Editing a nanobody against a glutathione S-transferase N-terminal domain

The target was a glutathione S-transferase N-terminal domain-containing protein from Acidobacteriota, possibly just one domain of it. The site was a helix with its flanking loops and neighbouring strands.

Target sequence: MANIKMYTTTWCGDCRSAKRFLRERGISYEEINIEEQEGAAEYVMSVNGGKRKVPTFEIDGRAFDLSPYDERKLRDELGLL

Starting nanobody: QVQLVESGGGLVQAGGSLRLSCTASGYTSSLEVEAWYRQAPGKERELVAAIFDDRPDNYADSVKGRFTISRDNTKNTVSLQMDSLKPEDTAVYYCNAIRRRRGSTKLHNFWGQGTQVTVSS

Folding the sequences together gives this model.
């Protein structure tokens, strides 16, 4: 199973939607709050053209955002149909 | 320990060019990102450009087409070529490196001390 990291903030509706999707399917992930872990905000900005888009996912060295939340995009990135 | 040393800043007229350079010593990493940020007085630090080991480079919209980030892996040097400079590019420019050691889930975030770029009209 891929090692999934989700970069989030505390007040994030799109993050809640992404978490719900993963929990309903029993998919494990590590949550990284960009307001709490040093370097996390910079990582998110680096992969999003300088924008603090949350949630941002890191899977096997690839990164993408779901801001706004897009279930089809998440399914595609995880290889689910 | 990772150390970042910047050079190449200075005073230049609008329309001119500067090349910034940053030497970043490295270690084995599952994630390797080098970036340039800038901060003007009274403003938040903002991304300018980022370079990845195995992904396309990323640029702030305000610098696309004018700035080019590049890496020389043999010298562990990341450069920022800045062309068509404008007064609004005036800022302190910081080199940034993000690393993750093998087997670690924690990011290591390193910053240089910054180099001043001043663009006069």
């Amino acid at each position: 199973m891929a090692n999934i990291k989700m970069y989030t903030t505390t007040w994030c509706g799109d993050c809640r939607s992404a978490k719900r999707f993963l929990r309903e399917r029993g998919i494990s992930y590590e949550e990284i709050n960009i307001e709490e872990q040093e370097g996390a905000a910079e990582y998110v900005m680096s992969v999003n053209g300088g924008k603090r888009k949350v949630p941002t996912f890191e899977i096997d060295g690839r990164a993408f955002d779901l801001s706004p939340y897009d279930e089809r995009k998440l399914r595609d990135e995880l290889g689910l149909l | 320990q990772v150390q970042l040393v910047e050079s190449g800043g200075g005073l230049v007229q609008a329309g001119g060019s500067l090349r910034l350079s940053c030497t970043a010593s490295g270690y084995t990493s599952s994630l390797e990102v080098e970036a340039w940020y800038r901060q003007a007085p009274g403003k938040e630090r903002e991304l300018v450009a980022a370079i990845f080991d195995d992904r396309p480079d990323n640029y702030a919209d305000s610098v696309k087409g004018r700035f080019t980030i590049s890496r020389d892996n043999t010298k562990n040097t990341v450069s920022l070529q800045m062309d068509s400079l404008k007064p609004e590019d005036t800022a302190v420019y910081y080199c940034n490196a993000i690393r993750r050691r093998r087997g670690s889930t924690k990011l290591h975030n390193f910053w240089g001390q910054g180099t001043q770029v001043t663009v006069s009209s």

All structures and outcomes here were computed, and none was tested experimentally. Numbering is sequential along each chain rather than by an antibody scheme, and residues belong to the nanobody unless assigned to the target.

At the start, CDR2 and the adjacent framework covered the target's Ser46 to Gly50. CDR3 lay over the target's Glu42 and Tyr43 and reached its strands.

1. The first mutant was F52L+H108K. In CDR2, Phe52 had rested against the target's Ser46 and Val47, while His108 in CDR3 had no lasting contact. The mutant ranked higher and became the best design so far. Leu52 kept the Ser46 contact, Lys108 grazed the target's Glu38, and Asn109 gained a backbone hydrogen bond to that glutamate, though Tyr37 and Asn58 each lost a hydrogen bond. A positive charge near Glu38 may have helped, but neither edit was tried alone.

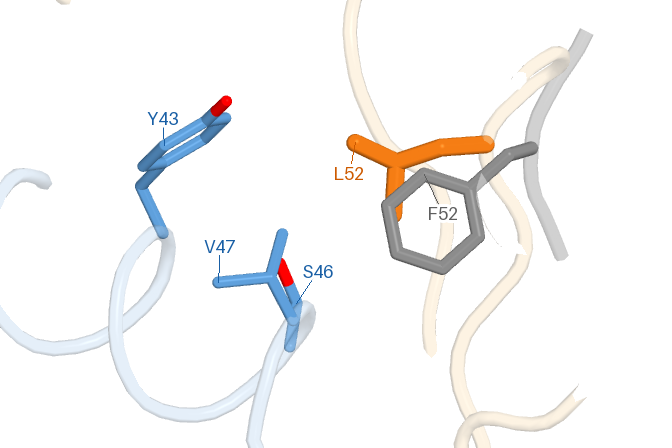
F52L beside the target's Tyr43, Ser46 and Val47, with the old side chain gray, the new one orange and target residues blue. Throughout, dashed lines are the polar contacts of just the one model drawn; the description keeps to bonds found in a majority of the models.

2. T105N+L107I changed CDR3, where Thr105 had hydrogen-bonded to the target's Glu30 and Gln37, and Leu107 had lain against its Gly39. Binding was predicted to be far worse. Asn105 preserved both bonds and Ile107 added the target's Ala40, but Asn109 lost hold of the target's Glu38, and Asp61 lost its salt bridge to the target's Lys51. Isoleucine's branch near the backbone may have shifted the loop.

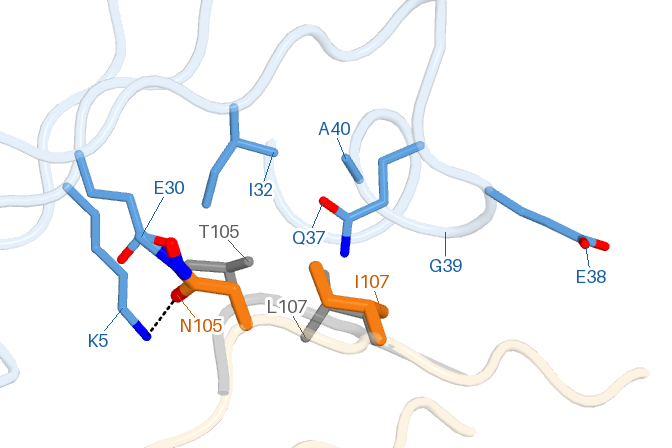
T105N+L107I with the target's Glu30, Gln37, Gly39 and Ala40.

3. R100K+L107N replaced Leu107, on the target's Gly39, and CDR3's Arg100, which had formed a salt bridge with the target's Glu58 and a hydrogen bond to its Tyr7. This pair ranked much lower. Lys100 kept the bridge and met the target's Tyr43 but lost the Tyr7 bond, while Asn107 stayed on Gly39. Arginine's wider hydrogen-bonding reach or leucine's nonpolar surface could have been missed.

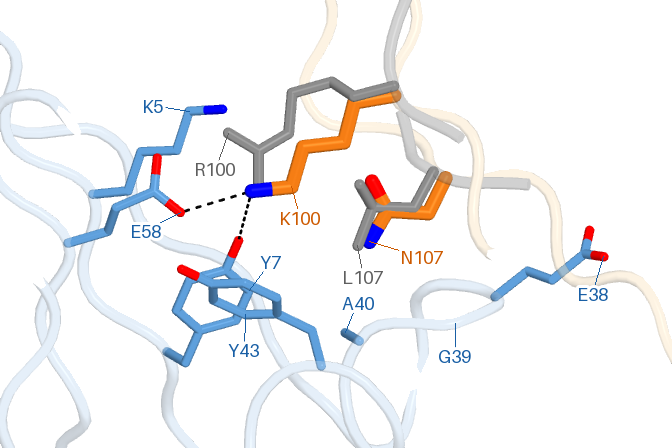
R100K+L107N with the target's Tyr7, Gly39, Tyr43 and Glu58.

4. E32D+T105I altered CDR1's Glu32, which had sat near the like-charged target Glu58, and Thr105, partner to the target's Glu30 and Gln37. The edits were predicted to impair binding. Asp32 drew away from Glu58 and brushed the target's Tyr43. Ile105 touched the target's Glu30 and Ile32 without either hydrogen bond, a loss that perhaps outweighed any relief of repulsion.

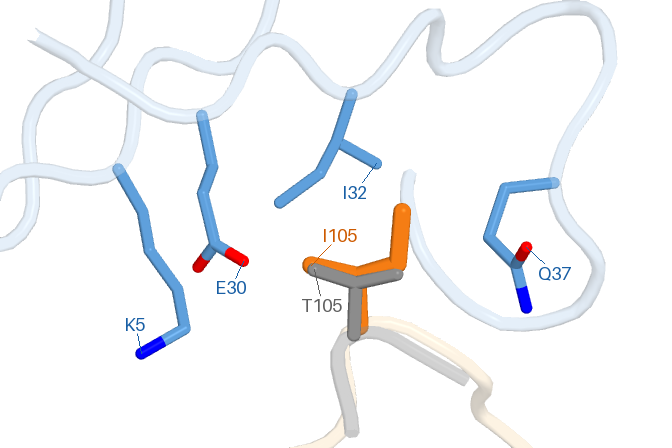
T105I with the target's Lys5, Glu30, Ile32 and Gln37.

5. In Y59L+N96S, CDR2's Tyr59 had only skimmed the target's Gly49, and CDR3's Asn96 its Glu42. The mutant ranked far lower. Leu59 still skimmed Gly49, Ser96 made no lasting contact, and Asn109 stopped leaning on the target's Glu38. These small changes did not explain the drop; the old residues may have supported the nanobody's own structure.

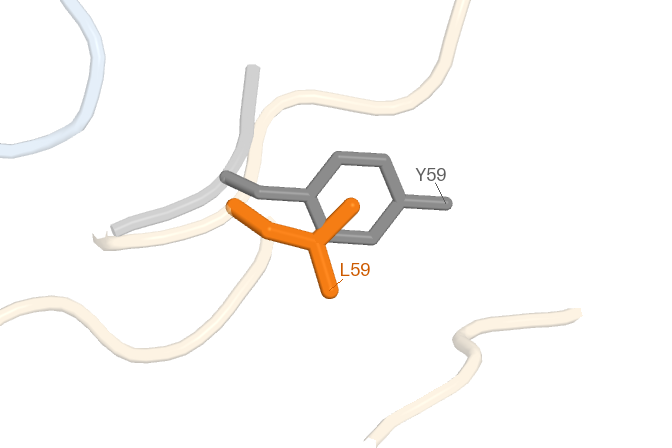
Y59L, with no target residue close enough to be drawn.

6. R55E+L107H removed CDR2's Arg55, which had lain against the target's Val47 and Ala63, and Leu107, over its Gly39. Predicted binding was much worse. The nanobody could not be placed reliably, so its new contacts were unknown. An added negative charge near an acidic surface, or a polar ring at 107, may have been responsible.

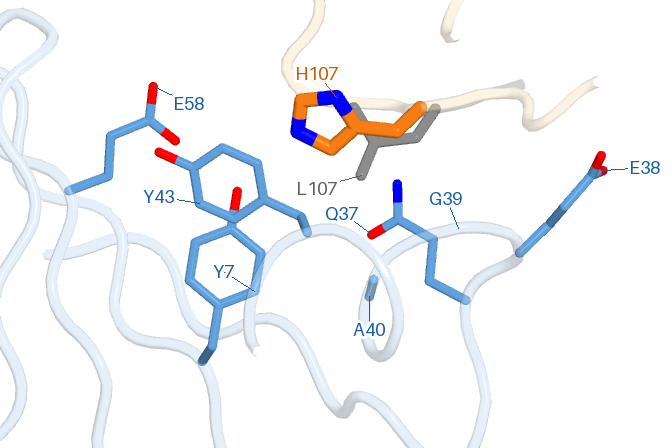
L107H laid onto the earlier design's pose, with the target's Tyr7, Gly39, Ala40 and Tyr43.

7. L52Y+L107F put aromatic rings where leucines had touched the target's Ser46 and Gly39, respectively. It ranked far below the best design so far. Yet Tyr52 hydrogen-bonded to the target's Ser46 and Val47, and Phe107 spread across its Tyr7, Gly39, Ala40 and Tyr43, while Asn58 merely lost some contact with Ser46. The contacts did not account for the result, and a longer contact list was no guarantee of improvement.

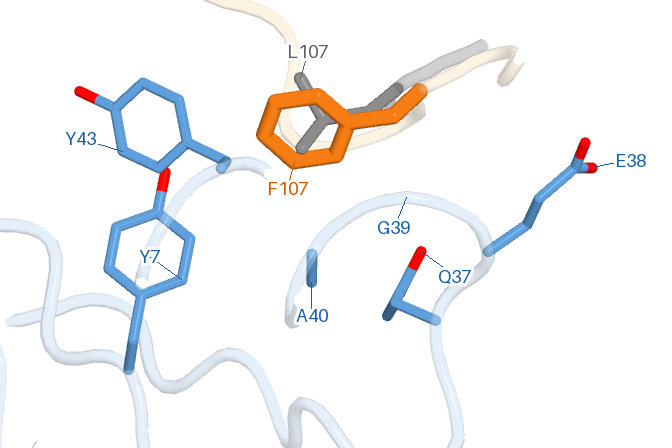
L107F with the target's Tyr7, Gly39, Ala40 and Tyr43.

8. L52T+I98H changed Leu52, against the target's Ser46, and CDR3's Ile98, against its Glu42 and Tyr43. The mutant was predicted to bind far worse, and its placement was uncertain. Both edits made nonpolar side chains more polar, which probably weakened packing along the helix.

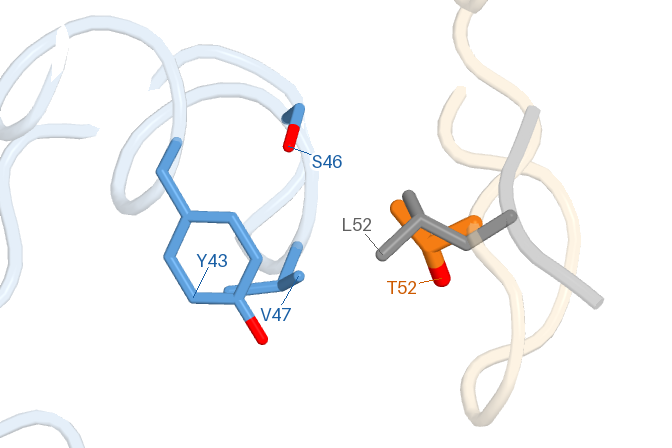
L52T laid onto the earlier design's pose, with the target's Tyr43, Ser46 and Val47.

9. In R55G+P56I+I98L+G103I, Arg55 had touched the target's Val47 and Ala63, and Ile98 its Glu42 and Tyr43; Pro56 and Gly103 had no regular partners. The set was predicted to improve binding and became the best design so far. Leu98 held the same helix contacts, and the other new residues stayed clear of the target. Val33 gained the target's Ser46 as Leu52 and Asn58 eased off it. The nanobody may have settled differently on the helix, but no single edit could be credited.

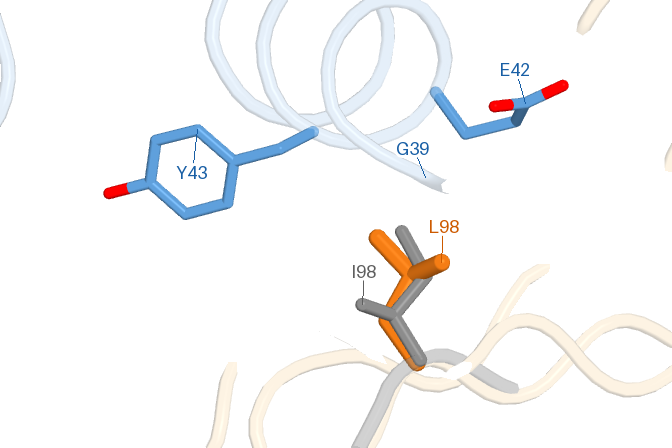
I98L with the target's Gly39, Glu42 and Tyr43.

10. A50T+T105L enlarged CDR2's Ala50, which had sat against the target's Ser46, and Thr105, by then only grazing its Lys5. The ranking fell sharply. Thr50 hydrogen-bonded to the backbone of Ser46, and Leu105 found no lasting partner. Val33 lost the target's Tyr43 and Ser46, and Leu47 lost its Gly49, suggesting that extra bulk at 50 pushed neighbours away.

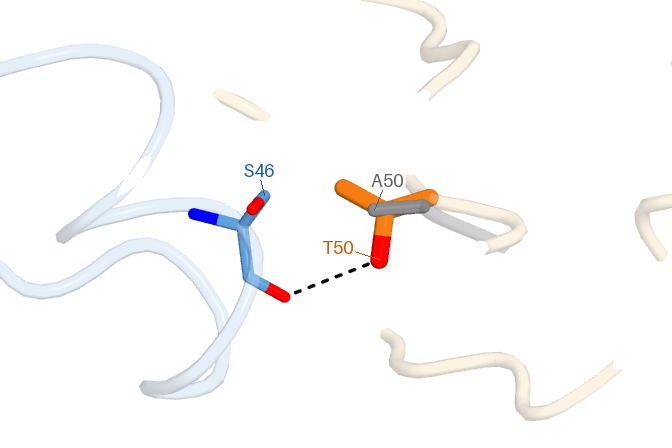
A50T with the target's Ser46.

11. Y59G+L98A trimmed Tyr59, at the edge of the target's Gly49, and Leu98, on its Glu42 and Tyr43. This was predicted to impair binding severely, and no dependable arrangement emerged. Alanine probably left a gap over the helix, and glycine may have loosened the support for CDR2.

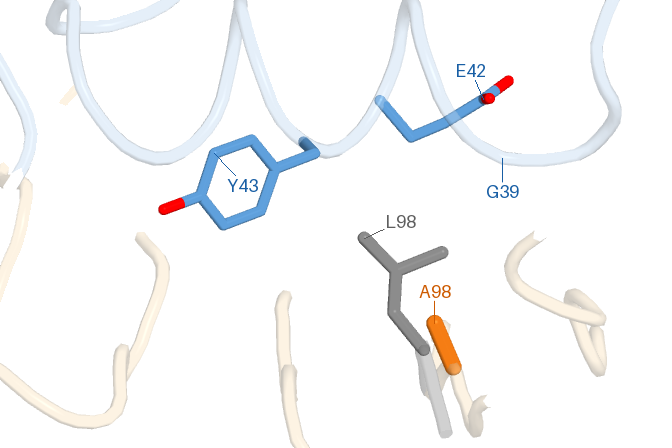
L98A laid onto the earlier design's pose, with the target's Gly39, Glu42 and Tyr43.

12. Y59Q+L98H put polar residues at the same two positions, facing the target's Gly49 and its Glu42 and Tyr43. The mutant ranked far lower, with no trustworthy placement. Histidine at 98 had also appeared in mutant 8, hinting that a polar ring suited this spot poorly, although losing Tyr59 could have mattered too.

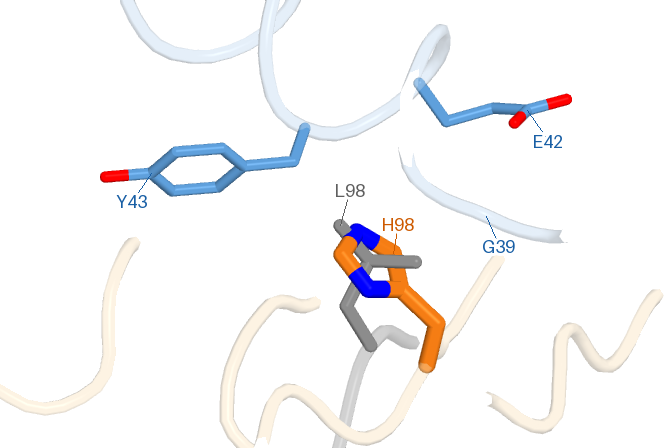
L98H with the target's Gly39, Glu42 and Tyr43.

13. V33W+L98F+K106T+L107G replaced Val33, Leu98 and Leu107, which had all touched the target's Tyr43, and Lys106, which had brushed its Gln37. Binding was predicted to be much worse, and the complex was left unresolved. Two large rings may have crowded the helix while glycine stripped away nonpolar cover.

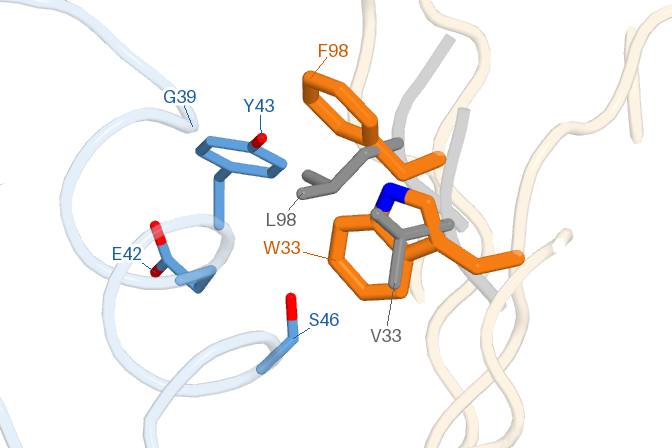
V33W+L98F with the target's Gly39, Glu42, Tyr43 and Ser46.

14. D54S+T105G changed CDR2's Asp54, which had no persistent contact, and Thr105, lightly touching the target's Lys5. It ranked higher and was carried forward as the best design so far. Neither new residue engaged the target, but Asn109 regained close contact with the target's Glu42. Glycine may have let CDR3 relax, or removing a negative charge may have helped.

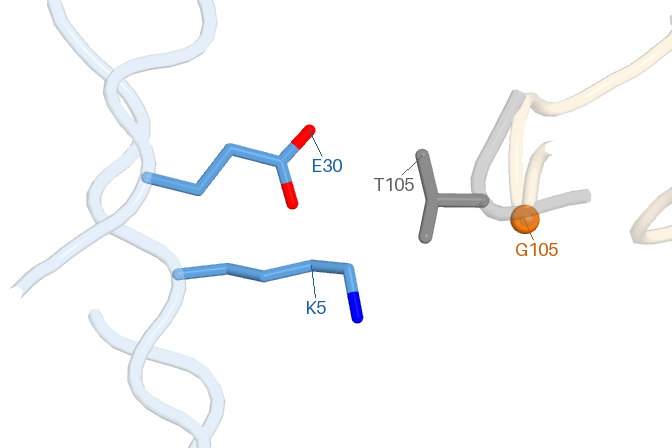
T105G with the target's Lys5 and Glu30.

15. In A50H+N96G+R100D+K106W, Ala50 had met the target's Ser46 and Arg100 had bridged to its Glu58, while Asn96 and Lys106 had grazed its Glu42 and Gln37. The mutant was predicted to bind far worse and could not be positioned with confidence. Aspartate at 100 would be expected to repel Glu58, and histidine may have overfilled position 50.

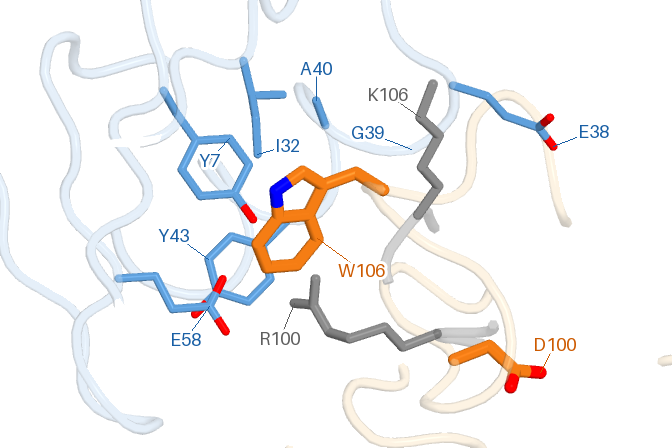
R100D+K106W laid onto the earlier design's pose, with the target's Tyr7, Glu38, Tyr43 and Glu58.

16. L98H+R100V+K106Q+L107K altered both leucines on the target's Tyr43, the arginine paired with its Glu58, and the lysine near its Gln37. It ranked much lower, without a credible bound structure. Giving up nonpolar packing and the salt bridge together was a likely cause.

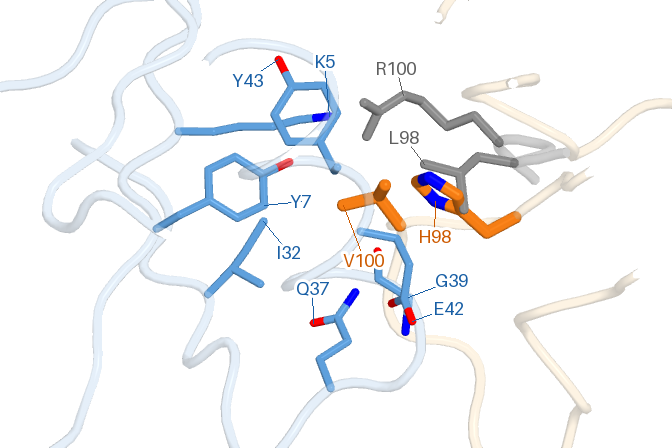
L98H+R100V with the target's Lys5, Tyr7, Glu42 and Tyr43.

The best design overall was mutant 14, carrying F52L+D54S+R55G+P56I+I98L+G103I+T105G+H108K. It ranked far higher than the starting nanobody, and its interface was predicted with confidence.

Final nanobody: QVQLVESGGGLVQAGGSLRLSCTASGYTSSLEVEAWYRQAPGKERELVAAILDSGIDNYADSVKGRFTISRDNTKNTVSLQMDSLKPEDTAVYYCNALRRRRISGKLKNFWGQGTQVTVSS

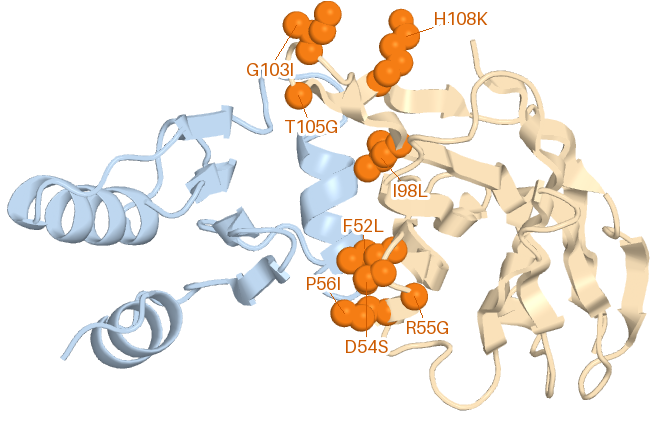
The final complex, with the target pale blue, the nanobody pale orange and side chains differing from the start as orange spheres.

The predictions favored modest aliphatic side chains along the target's helix: Val33, Leu98 and Leu107 around its Tyr43, little Ala50 at its Ser46, and Leu52 at its Val47. Framework residues Tyr37, Leu47 and Trp111 extended that cover. Polar partners completed the interface, with Asn58 bonding to the backbone of the target's Ser46, Asn109 to its Glu38 and Glu42, Arg100 pairing with its Glu58, and Asp61 with its Lys51. Positions 55 and 105 could be glycine, with no side-chain contact.

Because edits always came in groups, the warnings are inferences. The predictions argued against enlarging Ala50, putting rings or alanine at 98, and replacing Arg100, Leu107 or even the lightly engaged Tyr59. They also gave no reason to chase new hydrogen bonds at the expense of existing packing.